# Side-chain choices in a minibinder for a Variovorax SMI1/KNR4 family protein

The target, an SMI1/KNR4 family protein from Variovorax: MLALRPVGQIVAELSTRRREPAAISVTAREALAASLPAGFLSLVDEIGGQEIAGDFMLLNLAQLLRETADRDHPLIALGTQWWVFGTSGTGDAWLLGPTEHGDQVAFLDHDQGTDALSIEMFLDFNQWLQLADLMAQVEHVEQCASGLANVEKITREMNRLSEGLSQRYPYSLDA

The starting design, a minibinder of 63 residues: GPSFDQYIPRVTDPEDKRLFRDVIRFINRTGDPELYNEAVDVAYVAIITGDFELVRQFLERVR

Structure prediction before any mutation:
């Protein structure tokens, strides 16, 4: 029932949904291309500006600039090359930035101030989309079936996506 | 529009701070929507990255 889906299928569905598109100037976009993967920028152009699931708001590029600038956190500030590409319903941030393993996702809790520790998620952006889509499926099941999604199955799918992900995931899975 | 004045304290280099104040002034007085949008975008890039070269080039172009 719940299953990880191929990124191409996820993108095809999201590209048909209502969203808030916003372009940024060519000059600024070229500067982002020096720091962010071209594949990420192309996908945000196509599907950015929409809520995939409750904790998975994918920003458009104008929102990315503003949300990144608005966060006064050592991981983000001072030219560290980490960018806020998503947010949660509570205002937490999903970050994309360089690691020794390539560009990867980190999570930042809005409640922890300037001393907050980020959580490395060990996901690239495509895997983050697969996680967001999994959680959208969970929300749909819970809305339509009037019941709770199976936590053990959600945990297995998360860990199949990235080993240990269910323990890194910052939000409670339902009881 | 966004208030860029809140970011001024983050800019410590005197030349960068001068450039930042200049682009804020341009944002506040321009009536051209395309120039307004570019000015806002390059100002965000500068404050995020710490590299004000795009702001310098923008201001030289619009003089």
């Amino acid at each position: 029932m719940l299953a990880l889906r191929p990124v191409g299928q996820i993108v095809a569905e999201l590209s048909t949904r209502r969203r808030e598109p916003a372009a940024i100037s060519v000059t600024a976009r070229e500067a982002l291309a020096a720091s962010l993967p071209a594949g990420f920028l192309s996908l945000v152009d196509e599907i950015g500006g929409q809520e995939i699931a409750g904790d998975f708001m994918l920003l458009n590029l104008a929102q990315l600039l503003r949300e990144t600038a608005d966060r006064d956190h050592p991981l983000i500030a001072l030219g560290t090359q980490w960018w806020v590409f998503g947010t949660s319903g509570t205002g937490d941030a999903w970050l994309l930035g360089p690691t020794e393993h390539g560009d990867q996702v980190a999570f930042l809790d809005h409640d922890q101030g300037t001393d907050a520790l980020s959580i490395e998620m060990f996901l690239d952006f495509n895997q983050w989309l697969q996680l967001a889509d999994l959680m959208a499926q969970v929300e749909h099941v819970e809305q339509c079936a009037s019941g709770l999604a199976n936590v053990e199955k959600i945990t297995r799918e998360m860990n199949r996506l990235s080993e240990g992900l269910s323990q890194r995931y910052p939000y409670s899975l339902d009881a | 529009g966004p208030s860029f004045d809140q970011y001024i304290p983050r800019v410590t280099d005197p030349e960068d701070k001068r450039l930042f104040r200049d682009v804020i002034r341009f944002i506040n007085r321009t009536g051209d929507p395309e120039l307004y949008n570019e000015a806002v975008d390059v100002a965000y890039v500068a404050i995020i990255t710490g590299d004000f070269e795009l702001v310098r080039q923008f201001l030289e172009r619009v003089r």

On the target, one side of the site is a loop carrying A23, I24 and S25, followed by helical T27 and A28. The other side holds helical L65, R66, T68, A69 and D70, loop residue D72 and strand residue W83. The binder lays its third helix across this surface, while its first helix reaches the target's A69 and D70 and its fourth meets T27.

All structures and outcomes here are computed predictions, and experiments might show something different. Each variant adds one mutation to the running best, initially the starting design, and is compared with it.

## 1. V45L

Is the V45L variant predicted to strengthen or weaken binding to the target? It is predicted to strengthen it, and becomes the running best.

In the binder's third helix, valine reaches only the target's A28. The longer leucine also meets L65 and W83, and probably fills this hydrophobic patch better. Nearby, binder E38 settles against target T27, while binder D41, V42 and T49 stop resting against target S25, T27 and W83, respectively.

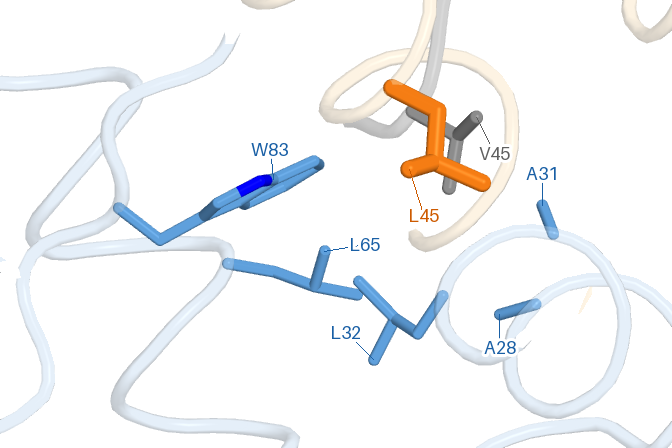
V45L, with the old side chain gray, the new one orange, and target A28, A31, L32, L65 and W83 blue. These views use one predicted model apiece and draw its polar contacts as dashes; a bond that most other predictions lack is treated as absent in the text.

## 2. L54V

What is the predicted consequence of L54V for target engagement? Probably weaker engagement, so L54 stays.

Leucine in the binder's fourth helix leans on the target's T27, which the shorter valine only grazes. Binder D41 also loses target I24, and binder L45 loses target W83, suggesting that leucine's reach helps seat the neighbouring helix.

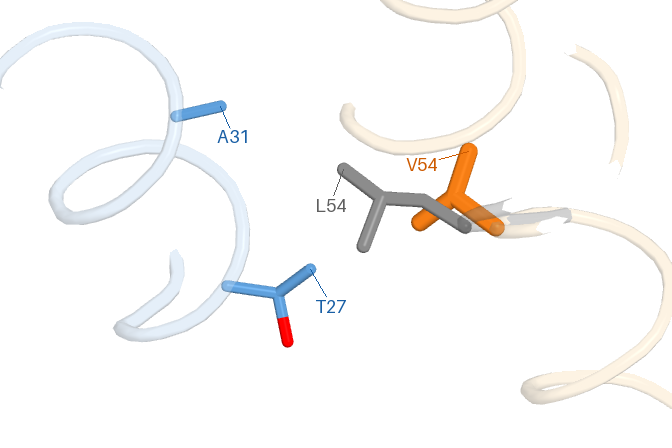
L54V beside target T27 and A31.

## 3. R61M

Consider R61M. Does it raise, lower, or preserve predicted binding? It lowers it, and R61 is retained.

This fourth-helix arginine only brushes the target's T27, and methionine makes no lasting contact. So small a change at the interface does not explain the result.

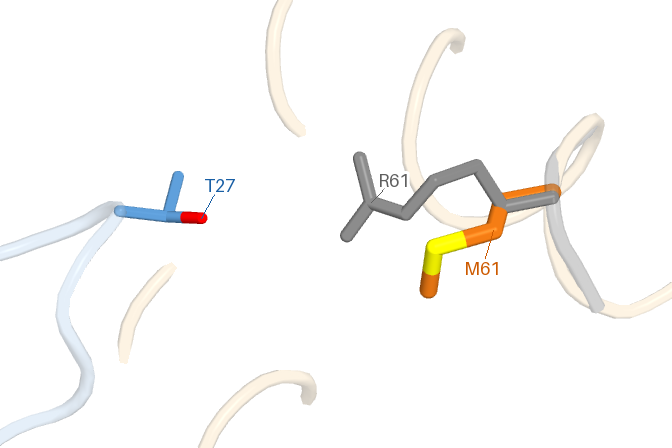
R61M near target T27.

## 4. D41N

Does the D41N variant gain or lose affinity compared with the running best? Neither; predicted affinity is about the same, and D41 stays.

Aspartate in the binder's third helix sits against the target's I24, A28 and L65, and hydrogen-bonds to the backbone and side chain of S25. Asparagine keeps all this and adds a bond to the target's A23 backbone, with no clear benefit. The negative charge appears dispensable.

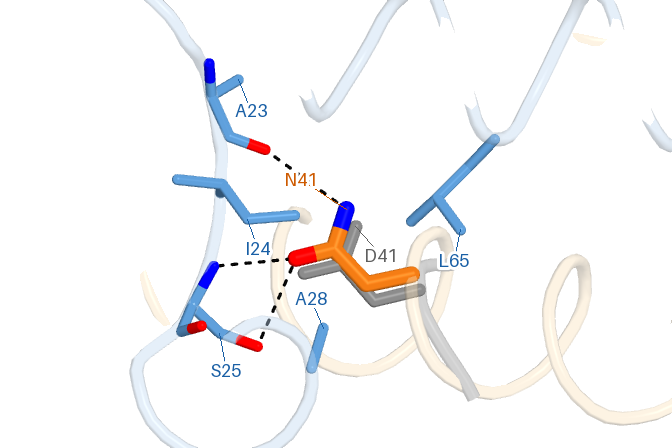
D41N among target A23, I24, S25, A28 and L65.

## 5. I48Y

Does I48Y reduce how well the binder holds onto the target? Yes, the predicted hold is greatly reduced, and I48 remains.

Isoleucine in the third helix nestles among the target's L65, T68, A69 and W83. Tyrosine gives up L65 and A69, meeting I76 instead and hydrogen-bonding with the target backbone at G79, Q81 and W82. Binder Y7 also leaves target A69. The ring seems too bulky for the original niche, and the new bonds do not compensate.

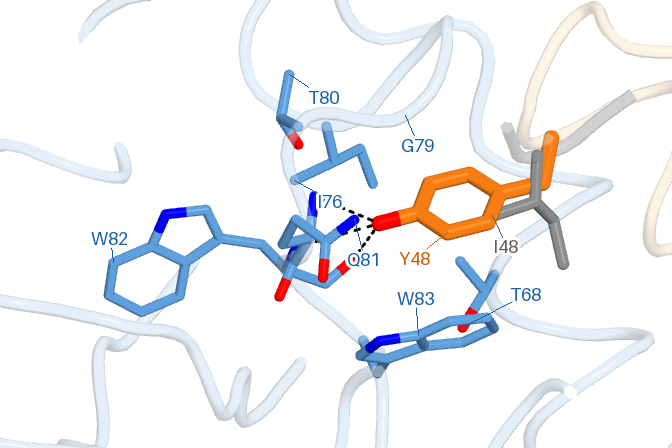
I48Y with target T68, I76, G79, Q81, W82 and W83.

## 6. I48F

Is I48F predicted to strengthen or weaken binding? It is predicted to weaken it sharply, and is set aside.

With phenylalanine in place of the isoleucine that touches target L65, T68, A69 and W83, the binder cannot be placed reliably, so its new contacts are unknown. Since phenylalanine lacks tyrosine's hydroxyl, the aromatic ring itself is the likely difficulty in both variants.

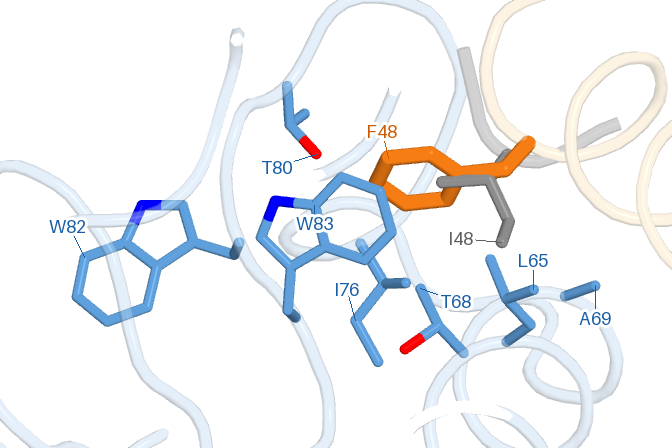
I48F with target L65, T68, A69, I76, T80, W82 and W83.

## 7. Y44W

What should Y44W do to target engagement? The prediction is weaker engagement, so Y44 is kept.

Tyrosine in the third helix lies across the target's L65, R66 and A69. Tryptophan covers the same residues, but binder Y7 loses its contact with target A69. The larger ring may crowd the place where the binder's first and third helices meet the target.

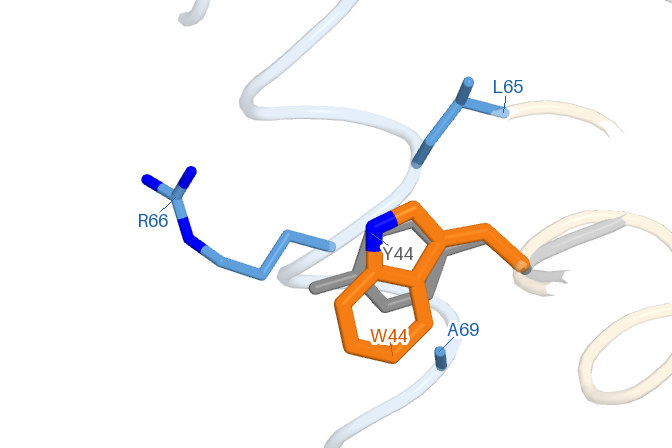
Y44W against target L65, R66 and A69.

## 8. I47Q

Consider I47Q. Does it raise, lower, or preserve binding? It lowers computed binding, and I47 stays.

This third-helix isoleucine only skims the target's A69, whereas glutamine presses against it and hydrogen-bonds to its backbone. However, binder R10 loses its own bond to that backbone, and binder Y7 loses both target A69 and its bond to D70. Glutamine appears to gain its partner by displacing the first helix's contacts.

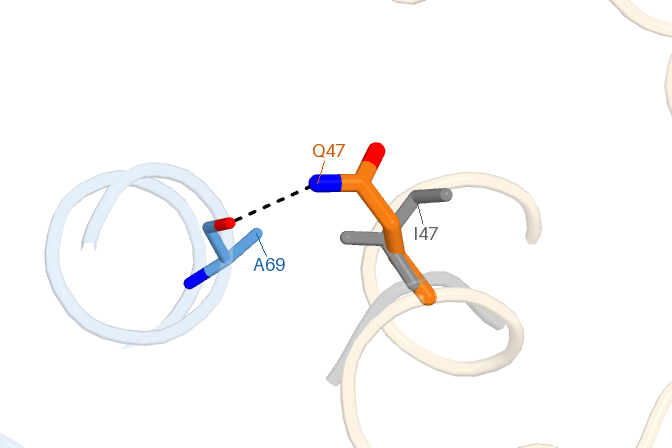
I47Q beside target A69.

## 9. Y44E

Does Y44E gain or lose affinity relative to the running best? It loses predicted affinity and is not carried forward.

Like tyrosine, glutamate touches the target's L65, R66 and A69. An acid near R66 might look attractive, but no salt bridge appears. The list of partners does not explain the loss; a broad ring plausibly covers them better than a narrow, charged chain.

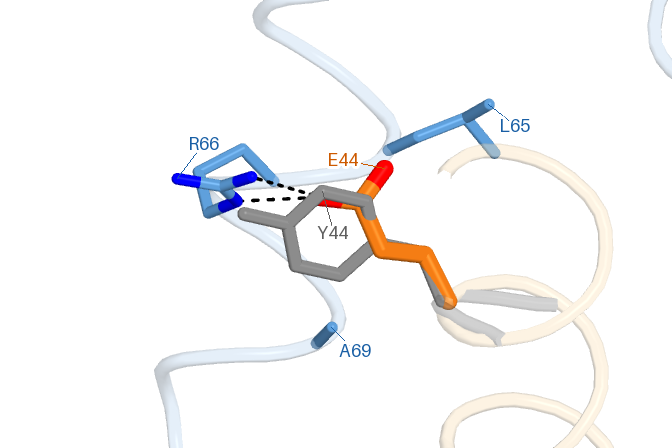
Y44E against target L65, R66 and A69.

## 10. Y44Q

Does Y44Q loosen the binder's hold on the target? Yes, the modelled hold is reduced, and Y44 again remains.

Glutamine also preserves contact with target L65, R66 and A69. Because it is neutral, charge alone is unlikely to account for the glutamate result. Taken with tryptophan, these variants suggest that tyrosine's particular size and flat shape suit this surface.

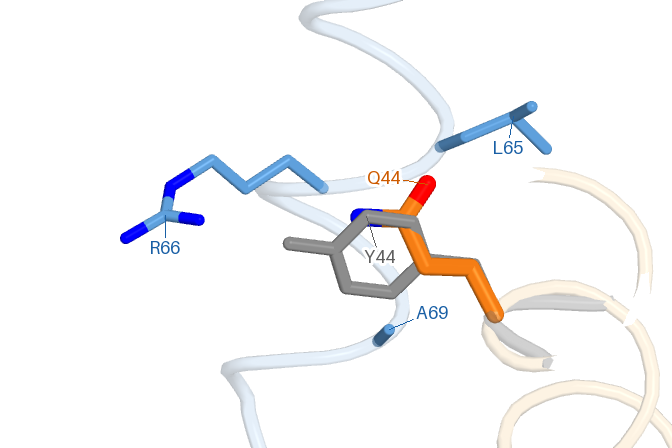
Y44Q against target L65, R66 and A69.

## 11. D41E

Is D41E predicted to strengthen or weaken binding? Neither; predicted binding stays about the same, and the running best is unchanged.

Glutamate retains aspartate's hydrogen bonds to the target's S25 and its contacts with I24, A28 and L65, and also rests against S25. An extra methylene seems acceptable as long as the polar end still reaches the loop.

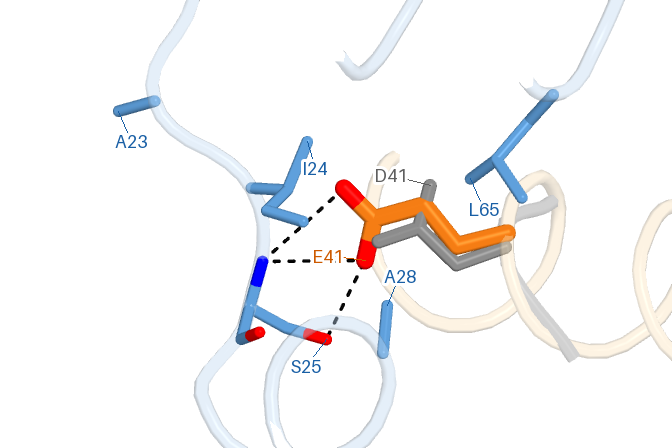
D41E among target A23, I24, S25, A28 and L65.

## 12. D41I

What consequence is predicted for target engagement with D41I? Probably much weaker engagement, so D41 stays.

No dependable arrangement of the complex emerges. Isoleucine's side chain cannot make the hydrogen bonds to target S25 that aspartate, asparagine and glutamate share, which may be the cause, although its branched shape could also matter.

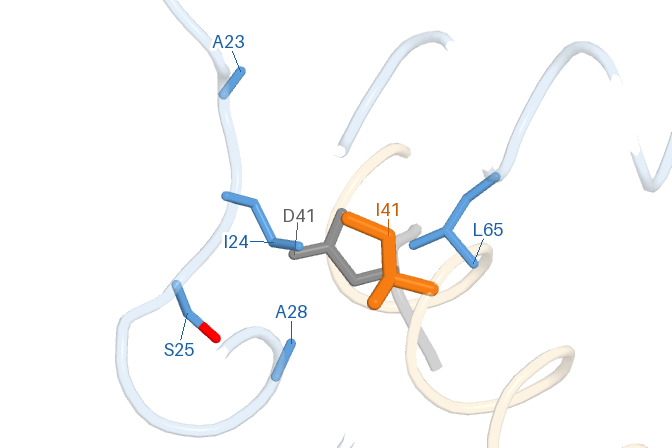
D41I with target A23, I24, S25, A28 and L65.

## 13. N37Q

Consider N37Q. Does it raise, lower, or preserve predicted binding? It raises it, and joins V45L in the running best.

Asparagine in the third helix has no consistent partner on the target. Glutamine, one methylene longer, hydrogen-bonds to the target's A23 backbone and lies against A23 and I24. The added length apparently brings the same amide within reach of the loop without costing other contacts.

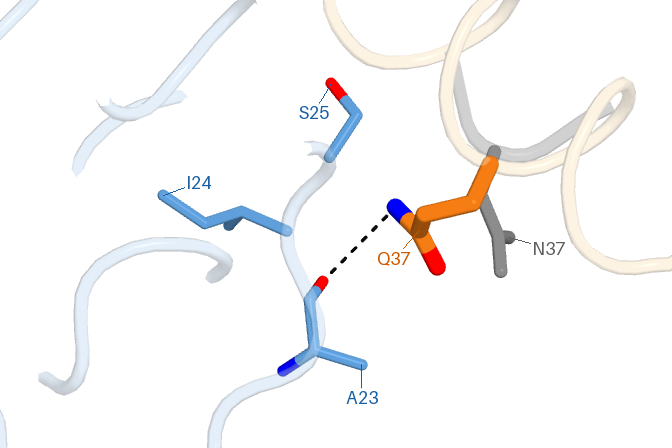
N37Q beside target A23, I24 and S25.

## 14. D41L

Does D41L gain or lose affinity compared with the running best? It loses a great deal of predicted affinity and is dropped.

As with isoleucine, the binder's placement becomes uncertain. Two differently branched hydrophobic residues fare poorly where three polar ones do about equally well. This points to hydrogen bonding with target S25 as the likely requirement.

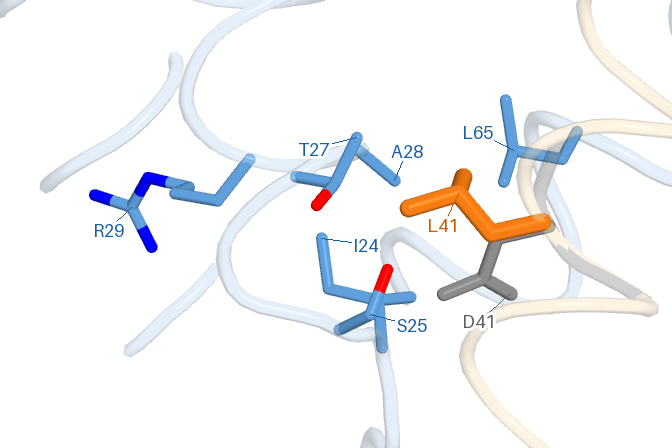
D41L laid onto the earlier design's pose, with target I24, S25, T27, A28, R29 and L65.

## 15. K17L

Does K17L reduce how well the binder holds on? No, the predicted hold becomes firmer, and K17L is carried forward with V45L and N37Q.

Neither lysine nor leucine at this second-helix position keeps in touch with the target, so contacts do not explain the gain. Leucine might steady the binder's own fold, but that is conjecture.

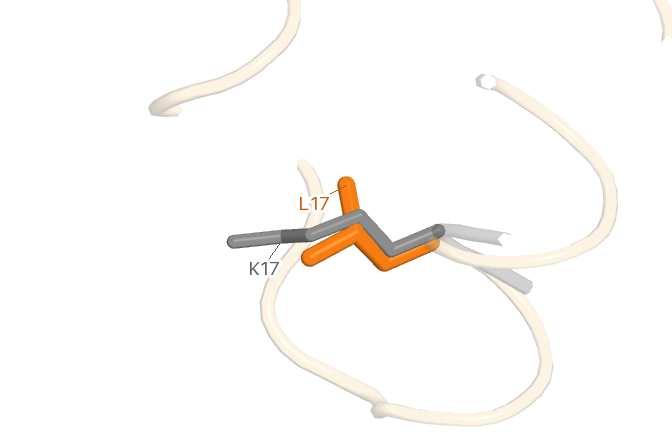
K17L, with no target residue close enough to be drawn.

## 16. I47W

Is I47W predicted to strengthen or weaken binding? It is predicted to weaken it severely, so I47 is retained.

In the running best, isoleucine rests against the target's A69. Tryptophan does too, and hydrogen-bonds to its backbone, while binder R10 loses both its bond there and its contact with target D72. As with glutamine, a hydrogen-bond donor at binder position 47 seems to compete with R10, and bulk may add to the cost.

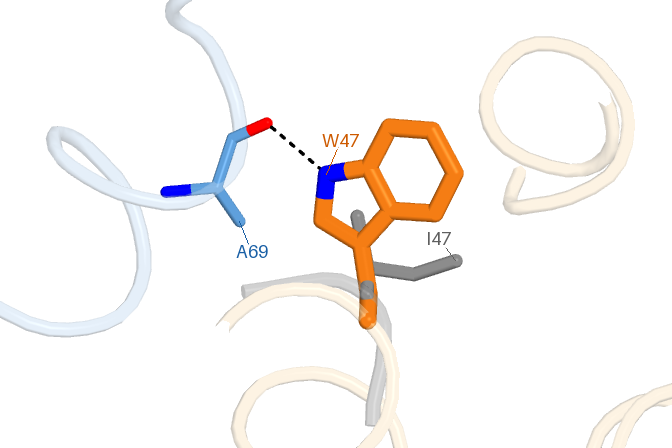
I47W beside target A69.

## 17. Q6D

What is Q6D expected to do to target engagement? Probably little or nothing, and Q6 stays.

Glutamine in the first helix makes only glancing contact with the target's D70, and aspartate has no stable contact at all. That marginal touch seems to contribute little.

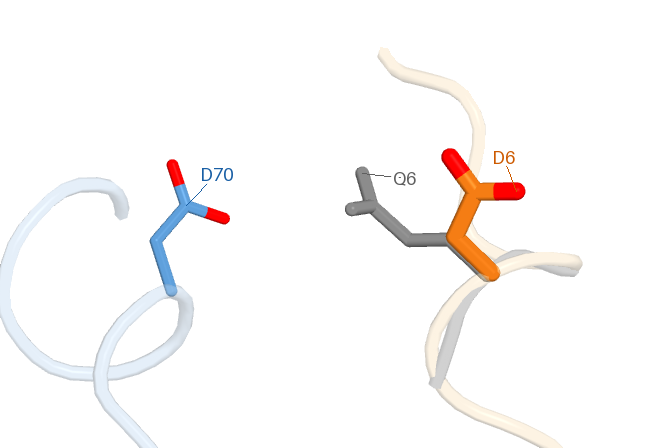
Q6D near target D70.

## 18. R25A

Consider R25A. Does it raise, lower, or preserve binding? It roughly preserves predicted binding, and the running best keeps R25.

This position in the binder's second helix has no regular target partner as either arginine or alanine, which fits the lack of effect.

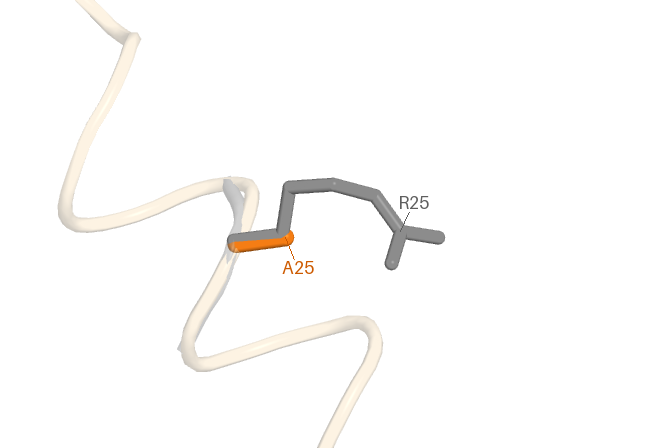
R25A, with no target residue near enough to show.

## 19. Y7K

Does Y7K gain or lose affinity compared with the running best? It loses computed affinity, so Y7 stays.

Tyrosine in the first helix sits against the target's A69 and hydrogen-bonds to D70. Lysine instead lies along D70, forms a salt bridge with it and bonds to the A69 backbone, while binder R10 loses target D72. A flexible charged chain, whose interactions compete with water, may be a poor exchange for the ring's packing.

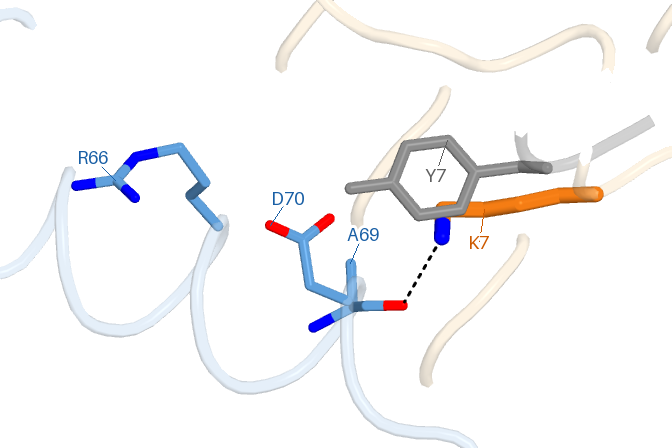
Y7K with target R66, A69 and D70.

## What this target wants from a binder

The overall best design carries V45L, N37Q and K17L, and is predicted to bind far better than the start: GPSFDQYIPRVTDPEDLRLFRDVIRFINRTGDPELYQEAVDVAYLAIITGDFELVRQFLERVR

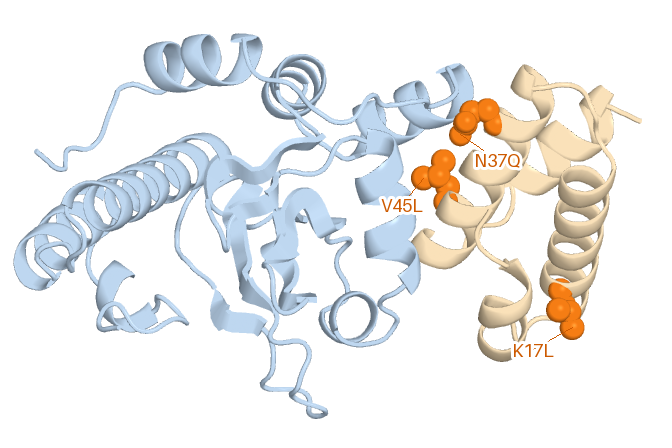
The final complex, with the target pale blue, the binder pale orange, and the side chains changed by K17L, N37Q and V45L as orange spheres.

The predictions favor an interface carried by the binder's third helix. Toward the hydrophobic patch around target L65 and W83, they prefer aliphatic side chains: leucine over valine at binder position 45, and isoleucine over aromatic rings at 48. Across target L65, R66 and A69, tyrosine at binder position 44 does better than a larger ring or a flexible polar chain.

Toward the target's A23 to S25 loop, they favor hydrogen-bonding groups with enough reach: glutamine at binder position 37, and aspartate, asparagine or glutamate at 41. Binder E38 also bonds to target T27, though no variant tests it.

On the flanks, they favor keeping binder Y7 and R10 against the target's A69, D70 and D72, with nonpolar I47 alongside, and binder L54 against target T27. Binder L17 and R61 are preferred for reasons the contacts leave open.

The changes to avoid most, by these predictions, are hydrophobic residues at binder position 41, aromatic rings at 48, and hydrogen-bond donors at 47, especially a bulky one. A new hydrogen bond is not favored here when it comes at the expense of contacts the binder already makes.